Designing a minibinder against Oenococcus PolC

The binder covers a surface made of a strand and its neighbouring loops and helices, where aromatic and aliphatic side chains lie among acidic and other polar ones. It belongs to the polC-type DNA polymerase III of Oenococcus, and the sequence used may be a single domain. The binder is a 66-residue miniprotein that lays two helices against it. Every structure and binding effect here is inferred by computation, and none is observed in an experiment.

Target sequence: MNFIAMDFETANNEAWSADSLGLTIVKDNQIVDNWYSLIKPETTFSYWNTAVNGLTADDVIDSPKFPDVWEQIKHLYADYPTVVGHNIRFDNQVLKQTLRYYGLPVPHYVSLDTVSISRKFHPDMVNHKLDTVASELGLDLEHHHNASFDAQAAAEILIYEINHFGEDRIKDFAKLV

Starting binder: SILLDYMRKNSEAYAEAMRLWAEVARSPEGGTGRGNRKQRRIRRAFIRESGRLWRQHLRALERAAQ

Predicted complex (target, then binder):
């Protein structure tokens, strides 16, 4: 399978408040690249979001705004047939609303959620949080102790599921966005 | 492009910071106050380097426009 995995963080509860984006590019079930940027949002930082992701307004004061970030990576959402995330409904909404805030076209893509897949194939796990699933599958833990690498973790989870259960069963989870 | 060069360099700096962060997490200090302090320093160093790379990028754009 060829896909990208994405992970957004947000400055506050508004879906359009993206303050970081991580991407992992997968070709033929192999990670071929990782990409990351901080983003300067056009809004405020909540204390709660800072407590979760560790980012403040001062941390991104010298960071690109989302249109500059998007211009360089938007082609990936057209070139790769599938976009993957852990609880991807959150990331789909963040991408859509951040693009809408700037009046930019929202891409259409095939969406896969590694939470839904792991719930189906691994019902006996204590929960299906990203770090739990990665740990239970014996994936590279050095990357999974950092919330900022969540895109790579989601990619590794999906590669594991494809190798163990087959690509055809994974495609049953595909949703058009 | 000049923007793509920034993005590549910034992603490389991020990957190095995350590798160092993971080393602390696996060490005997992982989950301790000392380990947490080291990880905060690693994250702060990345944030500073990311800002420096963005400022360098803006200067490169200014020079290219002259």
């Amino acid at each position: 399978m060829n896909f990208i995995a994405m992970d957004f963080e947000t400055a506050n509860n508004e879906a359009w408040s993206a303050d970081s984006l991580g991407l992992t590019i997968v070709k033929d079930n192999q990670i071929v690249d990782n990409w990351y940027s901080l983003i300067k949002p056009e809004t405020t930082f909540s204390y709660w979001n800072t407590a979760v992701n560790g980012l403040t307004a001062d941390d991104v004061i010298d960071s690109p705004k989302f249109p500059d970030v998007w211009e360089q990576i938007k082609h990936l959402y057209a070139d790769y047939p599938t976009v993957v995330g852990h609880n991807i409904r959150f990331d789909n909404q963040v991408l859509k609303q951040t693009l809408r805030y700037y009046g930019l076209p929202v891409p259409h893509y095939v969406s896969l959620d590694t939470v839904s897949i792991s719930r189906k194939f691994h019902p006996d796990m204590v929960n299906h949080k990203l770090d739990t699933v990665a740990s239970e599958l014996g994936l590279d833990l050095e990357h999974h102790h950092n919330a900022s690498f969540d895109a790579q973790a989601a990619a590794e989870i999906l590669i594991y599921e494809i190798n163990h259960f087959g690509e055809d069963r994974i495609k049953d989870f595909a949703k058009l966005v | 492009s000049i923007l793509l060069d920034y993005m590549r360099k910034n992603s490389e700096a991020y990957a190095e910071a995350m590798r160092l962060w993971a080393e602390v997490a696996r060490s005997p200090e992982g989950g301790t106050g000392r380990g947490n302090r080291k990880q905060r320093r690693i994250r702060r160093a990345f944030i500073r380097e990311s800002g420096r790379l963005w400022r360098q990028h803006l200067r490169a754009l200014e020079r290219a426009a002259q």

Each mutant is made from the reference, the best design so far, and judged against it. Mutations are always in the binder.

1. Q: In the first helix, Tyr14 rests against the target's Tyr36, Ser148 and Phe149, hydrogen bonding to the last two. Is tyrosine 14 to leucine predicted to gain affinity? A: No, predicted affinity falls sharply. The mutant has no reliable placement on the target, perhaps because a leucine side chain cannot form hydrogen bonds.

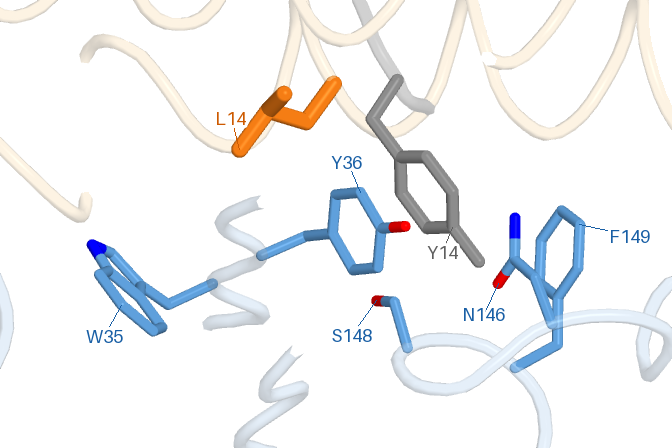
Tyrosine 14 to leucine, with the old side chain gray, the new one orange, and target residues including Tyr36, Ser148 and Phe149 blue. Each close-up shows one of several predicted models, with close polar atoms joined by dashes; the text goes by what most predictions agree on, which may be fewer bonds.

2. Q: At the same site, would tyrosine 14 to aspartate tighten or loosen the modelled grip? A: Tighten it greatly, and this becomes the reference. Asp14 keeps the contact with the target's Tyr36 and a hydrogen bond to Ser148, while the binder's Met18 and Trp21 gain contacts and its Arg26 loses a salt bridge. Set beside leucine, this suggests that bonding to Ser148 matters more than hydrophobic bulk.

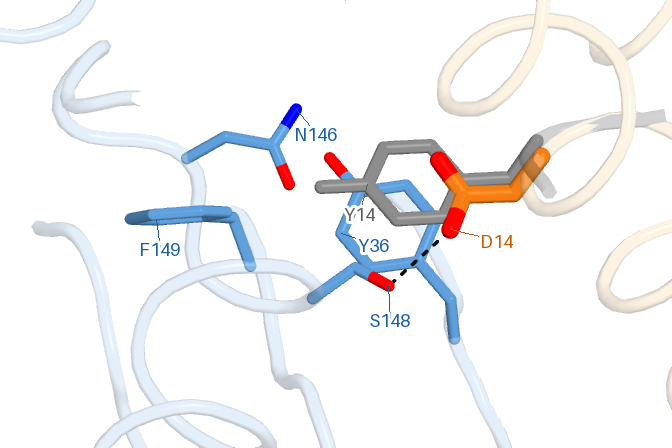
Tyrosine 14 to aspartate, with the target's Tyr36, Ser148 and Phe149.

3. Q: In the second helix, Arg40 has no lasting contact, and Arg43 grazes the target's Tyr36, Asn53, Leu55 and Asn146. Could you say whether arginine 40 to glutamate with arginine 43 to lysine favours binding? A: No, the prediction is strongly unfavourable. Lys43 bonds to the target backbone at Asn53 and Gly54, but the first helix loses packing against the target's Trp35 and Pro64. That trade may be the cost, though neither mutation can be singled out.

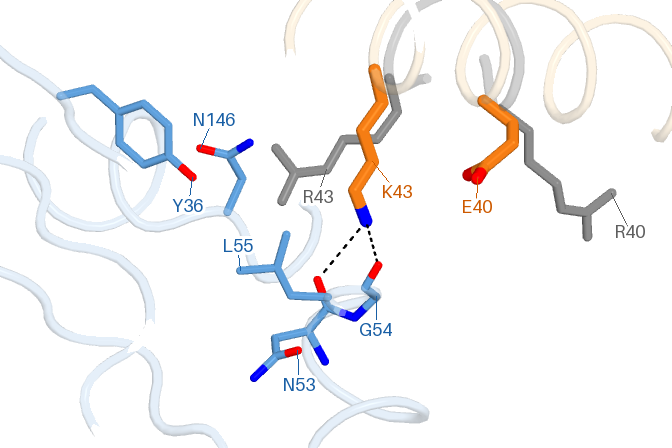
Arginine 40 to glutamate and arginine 43 to lysine, with the target's Asn53 and Gly54.

4. Q: The binder's Ser11 touches the target's Trp35 and bonds to its Tyr36 backbone, while Trp21 meets the target's His144. Would serine 11 to phenylalanine with tryptophan 21 to leucine improve on the reference? A: No, it is a large predicted setback. No convincing complex emerges. Crowding at position 11 or the loss of a broad ring at 21 could each be responsible.

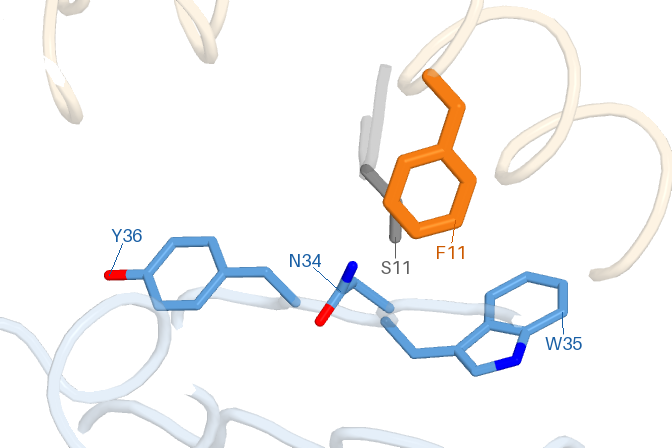
Serine 11 to phenylalanine, overlaid on the earlier design's pose, with the target's Asn34, Trp35 and Tyr36.

5. Q: Early in the first helix, Met7 lies against the target's Trp35, Ser37 and Gln72. Does methionine 7 to leucine damage binding? A: It does; predicted binding suffers badly. The binder's placement becomes uncertain. Both residues are hydrophobic, so branched leucine may simply fit less well than slender, flexible methionine.

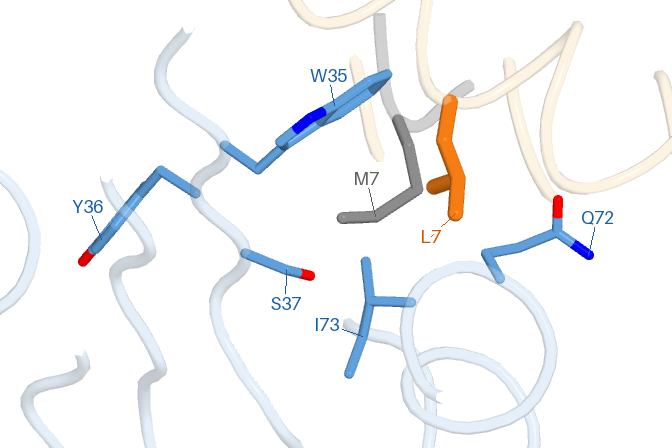
Methionine 7 to leucine, overlaid on the earlier design's pose, with the target's Trp35, Ser37 and Gln72.

6. Q: The binder's Asp14 contacts the target's Tyr36 and Ser148, while its Arg43 only skims the surface. Is aspartate 14 to serine with arginine 43 to leucine a gain in affinity? A: No, it reduces predicted affinity. Ser14 only brushes Tyr36, Leu43 scarcely reaches the target's Asn146, and the first helix sheds packing. Losing the Ser148 hydrogen bond is a plausible cause, but the second mutation may contribute.

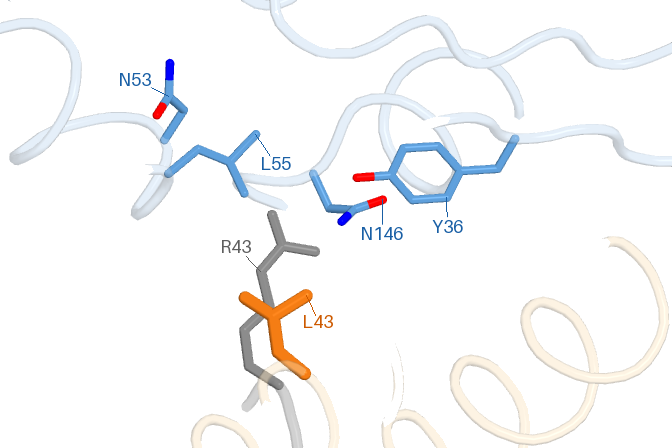
Arginine 43 to leucine, with the target's Tyr36, Asn53, Leu55 and Asn146.

7. Q: Along the first helix, Asn10 bonds to the target's Tyr36 backbone and Ala25 meets its Glu142. Would asparagine 10 to tyrosine with alanine 25 to asparagine tighten or loosen the modelled grip? A: Loosen it greatly. No dependable binding arrangement appears. Both side chains grow, and either might crowd the interface.

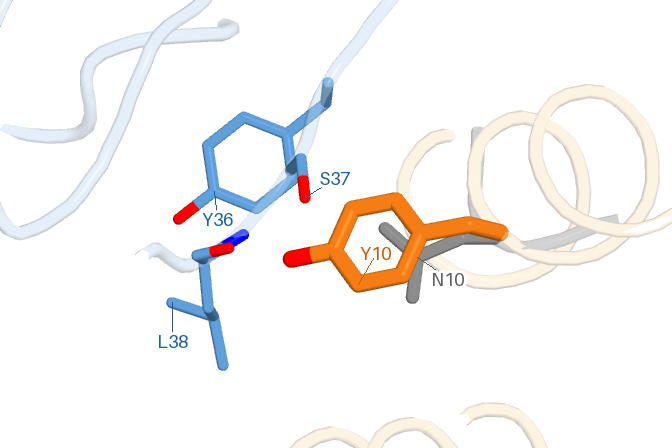
Asparagine 10 to tyrosine, overlaid on the earlier design's pose, with the target's Tyr36, Ser37 and Leu38.

8. Q: One turn from the lightly engaged Arg43, the binder's Phe46 covers the target's Tyr36 and Leu38. Is arginine 43 to asparagine with phenylalanine 46 to lysine favourable for binding? A: No, it is computed to be very unfavourable. The mutant cannot be placed with confidence. A charged lysine probably suits this hydrophobic patch poorly, although its effect is not isolated.

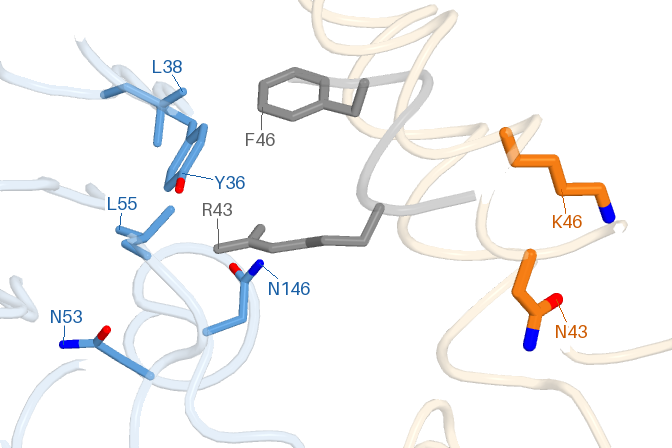
Arginine 43 to asparagine and phenylalanine 46 to lysine, overlaid on the earlier design's pose, with the target's Tyr36, Leu38 and Asn53.

9. Q: Midway along the first helix, Met18 touches the target's Ser148, Phe149 and Gln152. Would methionine 18 to phenylalanine give us a better binder? A: No, the prediction is a severe setback. The complex is poorly defined, possibly because a rigid ring cannot follow the surface as a flexible chain does.

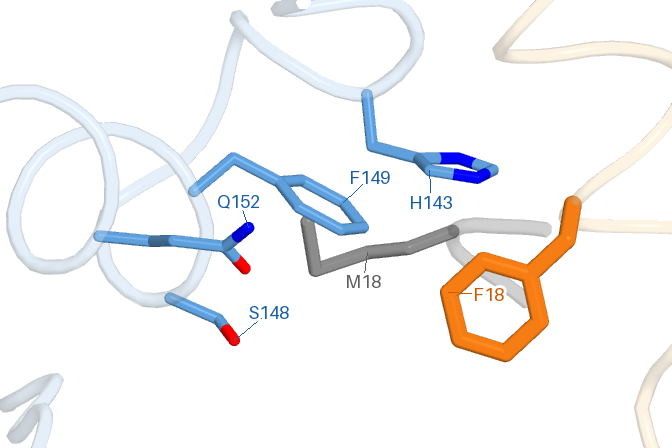
Methionine 18 to phenylalanine, with the target's Ser148, Phe149 and Gln152.

10. Q: In the second helix, Ser50 just reaches the target's Leu38 and Asp62. Does serine 50 to asparagine harm binding? A: It does; expected binding drops steeply. No trustworthy pose remains. Such faint contacts do not explain the loss, though space here may be tight.

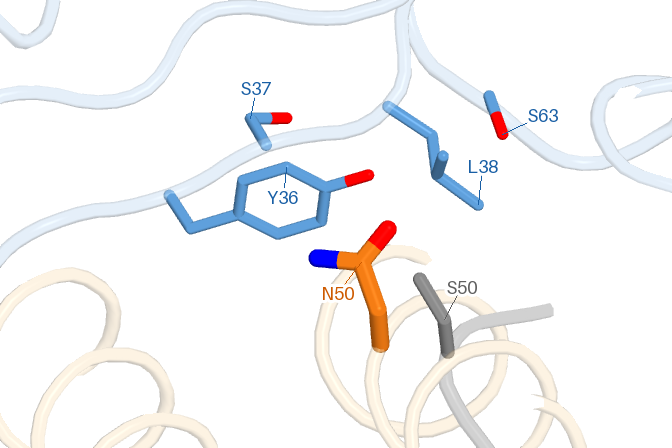
Serine 50 to asparagine, with the target's Tyr36, Ser37, Leu38 and Ser63.

11. Q: Near the binder's amino terminus, Leu4 leans on the target's Gln72 and bonds to it through its own backbone. Does leucine 4 to serine gain affinity? A: No, computed affinity declines. Ser4 keeps those contacts and adds a hydrogen bond to Gln72, while the binder's Trp21 leaves the target's His144. An extra bond may earn little where water competes for the same groups.

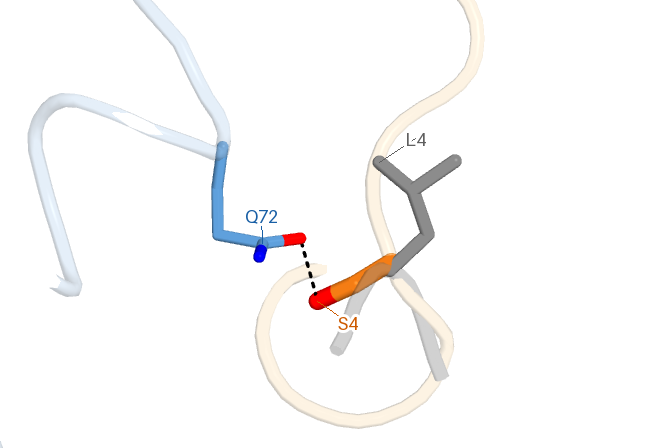
Leucine 4 to serine, with the target's Gln72.

12. Q: We return to the binder's Met18, against the target's Ser148, Phe149 and Gln152. Would methionine 18 to arginine tighten or loosen the predicted grip? A: Tighten it, and Arg18 joins Asp14 in the reference. It packs against the target's Asn34 and Phe149 and bonds to the Ser148 backbone, although some contacts early in the first helix disappear. Unlike phenylalanine, arginine keeps a flexible stem, and its hydrogen-bonding tip probably supplies the advantage.

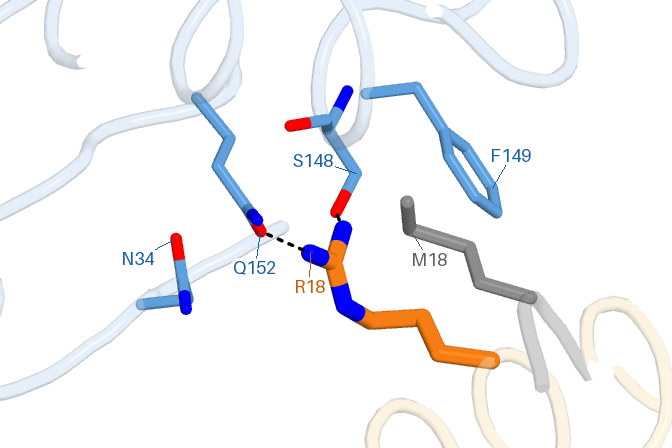
Methionine 18 to arginine, with the target's Asn34, Ser148, Phe149 and Gln152.

13. Q: In the second helix, Gly51 grazes the target's Asp62. Could you say whether glycine 51 to alanine favours binding? A: It is predicted to be about neutral, so the reference stays. Ala51 makes the same faint contact, and the binder's Arg43 gains a bond to the target's Asn53 backbone. Alanine generally suits helices better than glycine, but no clear benefit shows here.

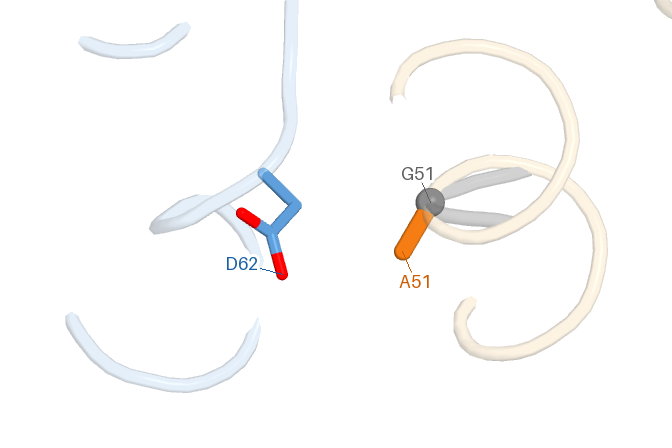
Glycine 51 to alanine, with the target's Asp62.

14. Q: The binder's Asn10 bonds to the target's Tyr36 backbone, while Glu62, in its second helix, has no persistent partner. Would asparagine 10 to histidine with glutamate 62 to arginine improve on the reference? A: Yes, it is a predicted improvement, and both are carried forward. His10 only brushes the target's Tyr36 and Ser37, and Arg62 finds no steady partner, so contacts do not explain the gain. A more positive binder might suit this acidic surface, but neither mutation is tested alone.

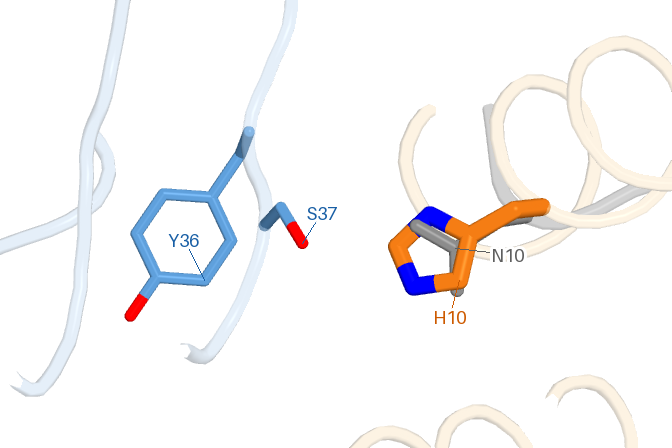
Asparagine 10 to histidine, with the target's Tyr36 and Ser37.

15. Q: In the second helix, Arg43 now bonds to the target's Asn146, and Ile47 rests on its Leu38 and Asp59. Is arginine 43 to lysine with isoleucine 47 to alanine a gain in affinity? A: No, predicted affinity falls a long way. Lys43 turns to the target's Asn53 and Leu55, Ala47 keeps only Asp59, and the binder's Trp54 loses the target's Asp62. Thinner packing along this helix probably contributes.

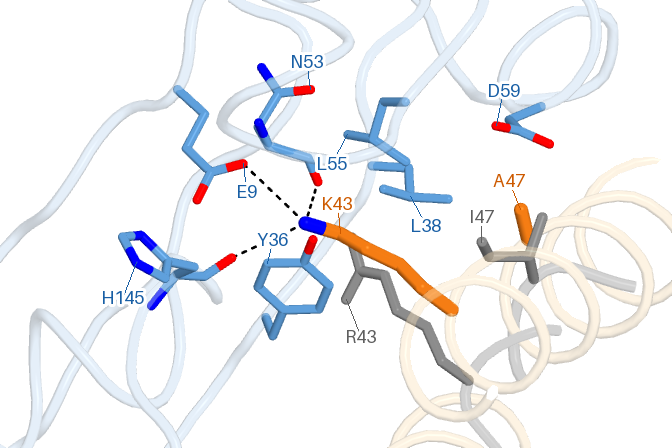
Arginine 43 to lysine and isoleucine 47 to alanine, with the target's Leu38, Asn53, Leu55 and Asp59.

16. Q: The binder's Ala22 skims the target's Glu142, and Ile47 sits as before. Would alanine 22 to glycine with isoleucine 47 to alanine tighten or loosen the modelled grip? A: Loosen it. Ala47 again misses the target's Leu38, and the binder's Arg18 and Arg43 lose their hydrogen bonds. Both Ala47 mutants fare worse, which suggests that bulk helps there, though each carries another mutation.

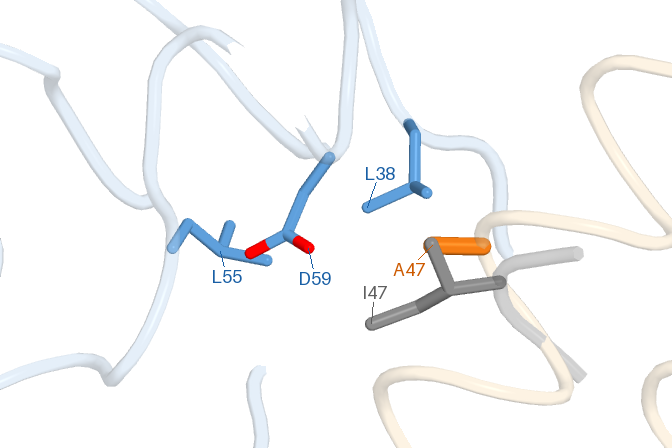
Isoleucine 47 to alanine, with the target's Leu38, Leu55 and Asp59.

17. Q: In the second helix, Gln39 makes no sustained contact. Would glutamine 39 to tyrosine give us a better binder? A: No, the prediction is a lateral move, and it is not kept. Tyr39 meets the target's His143 and bonds to Asn146, and the binder's Arg18 gains hydrogen bonds. However, its Arg18, Trp21 and Arg26 each lose packing, so gains and losses may cancel.

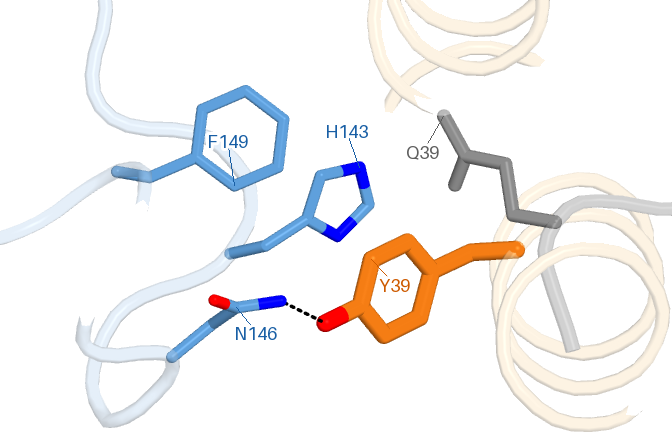
Glutamine 39 to tyrosine, with the target's His143, Asn146 and Phe149.

18. Q: In the first helix, Ala22 lies just within reach of the target's Glu142. Does alanine 22 to asparagine damage binding? A: It does; predicted binding suffers heavily. Asn22 packs against Glu142 with no contact lost elsewhere, so the contacts leave this unexplained. Partly burying an amide without a bonding partner is one possible cost.

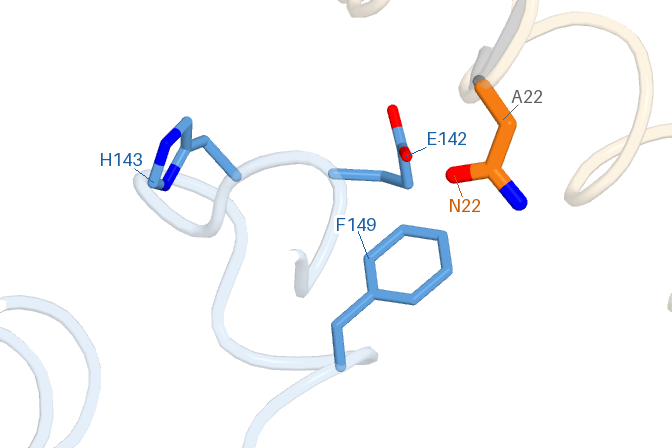
Alanine 22 to asparagine, with the target's Glu142, His143 and Phe149.

The best design overall is mutant 14, which carries asparagine 10 to histidine, tyrosine 14 to aspartate, methionine 18 to arginine and glutamate 62 to arginine. It is predicted to bind far better than the start, with a confidently modelled interface.

Final binder: SILLDYMRKHSEADAEARRLWAEVARSPEGGTGRGNRKQRRIRRAFIRESGRLWRQHLRALRRAAQ

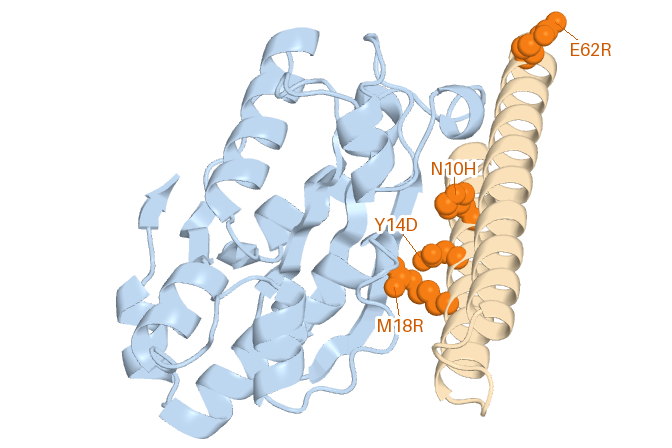
The whole final complex, with the target pale blue, the binder pale orange and side chains that differ from the start as orange spheres.

What does this target want from a binder? Around its Ser148 and Phe149, the predictions favour hydrogen-bonding side chains: aspartate at binder position 14 and a long, flexible arginine at 18. Elsewhere on the first helix, they favour keeping Met7 against the target's Gln72, Trp21 against its His143, Asn146 and Phe149, and Ala25 and the salt-bridging Arg26 against its Glu142.

On the second helix, the favoured design keeps large hydrophobic residues: Phe46 on the target's Tyr36, Ile47 on its Leu38 and Asp59, and Trp54 across its loop from Asp62 to Pro64. The binder's Arg43 bonds to the target's Asn146, and Arg55 forms a salt bridge with the target's Asp62. The binder's His10 and Arg62 are supported only as a pair.

The predictions argue against leucine at binder positions 7 and 14, phenylalanine at 18, serine at 4, and asparagine in place of the small residues at 22 and 50. Replacing Arg43, Phe46 or Ile47 also looks costly, though that evidence comes only from double mutants. A new contact can coincide with losses elsewhere, so each mutation is best judged across the whole modelled interface.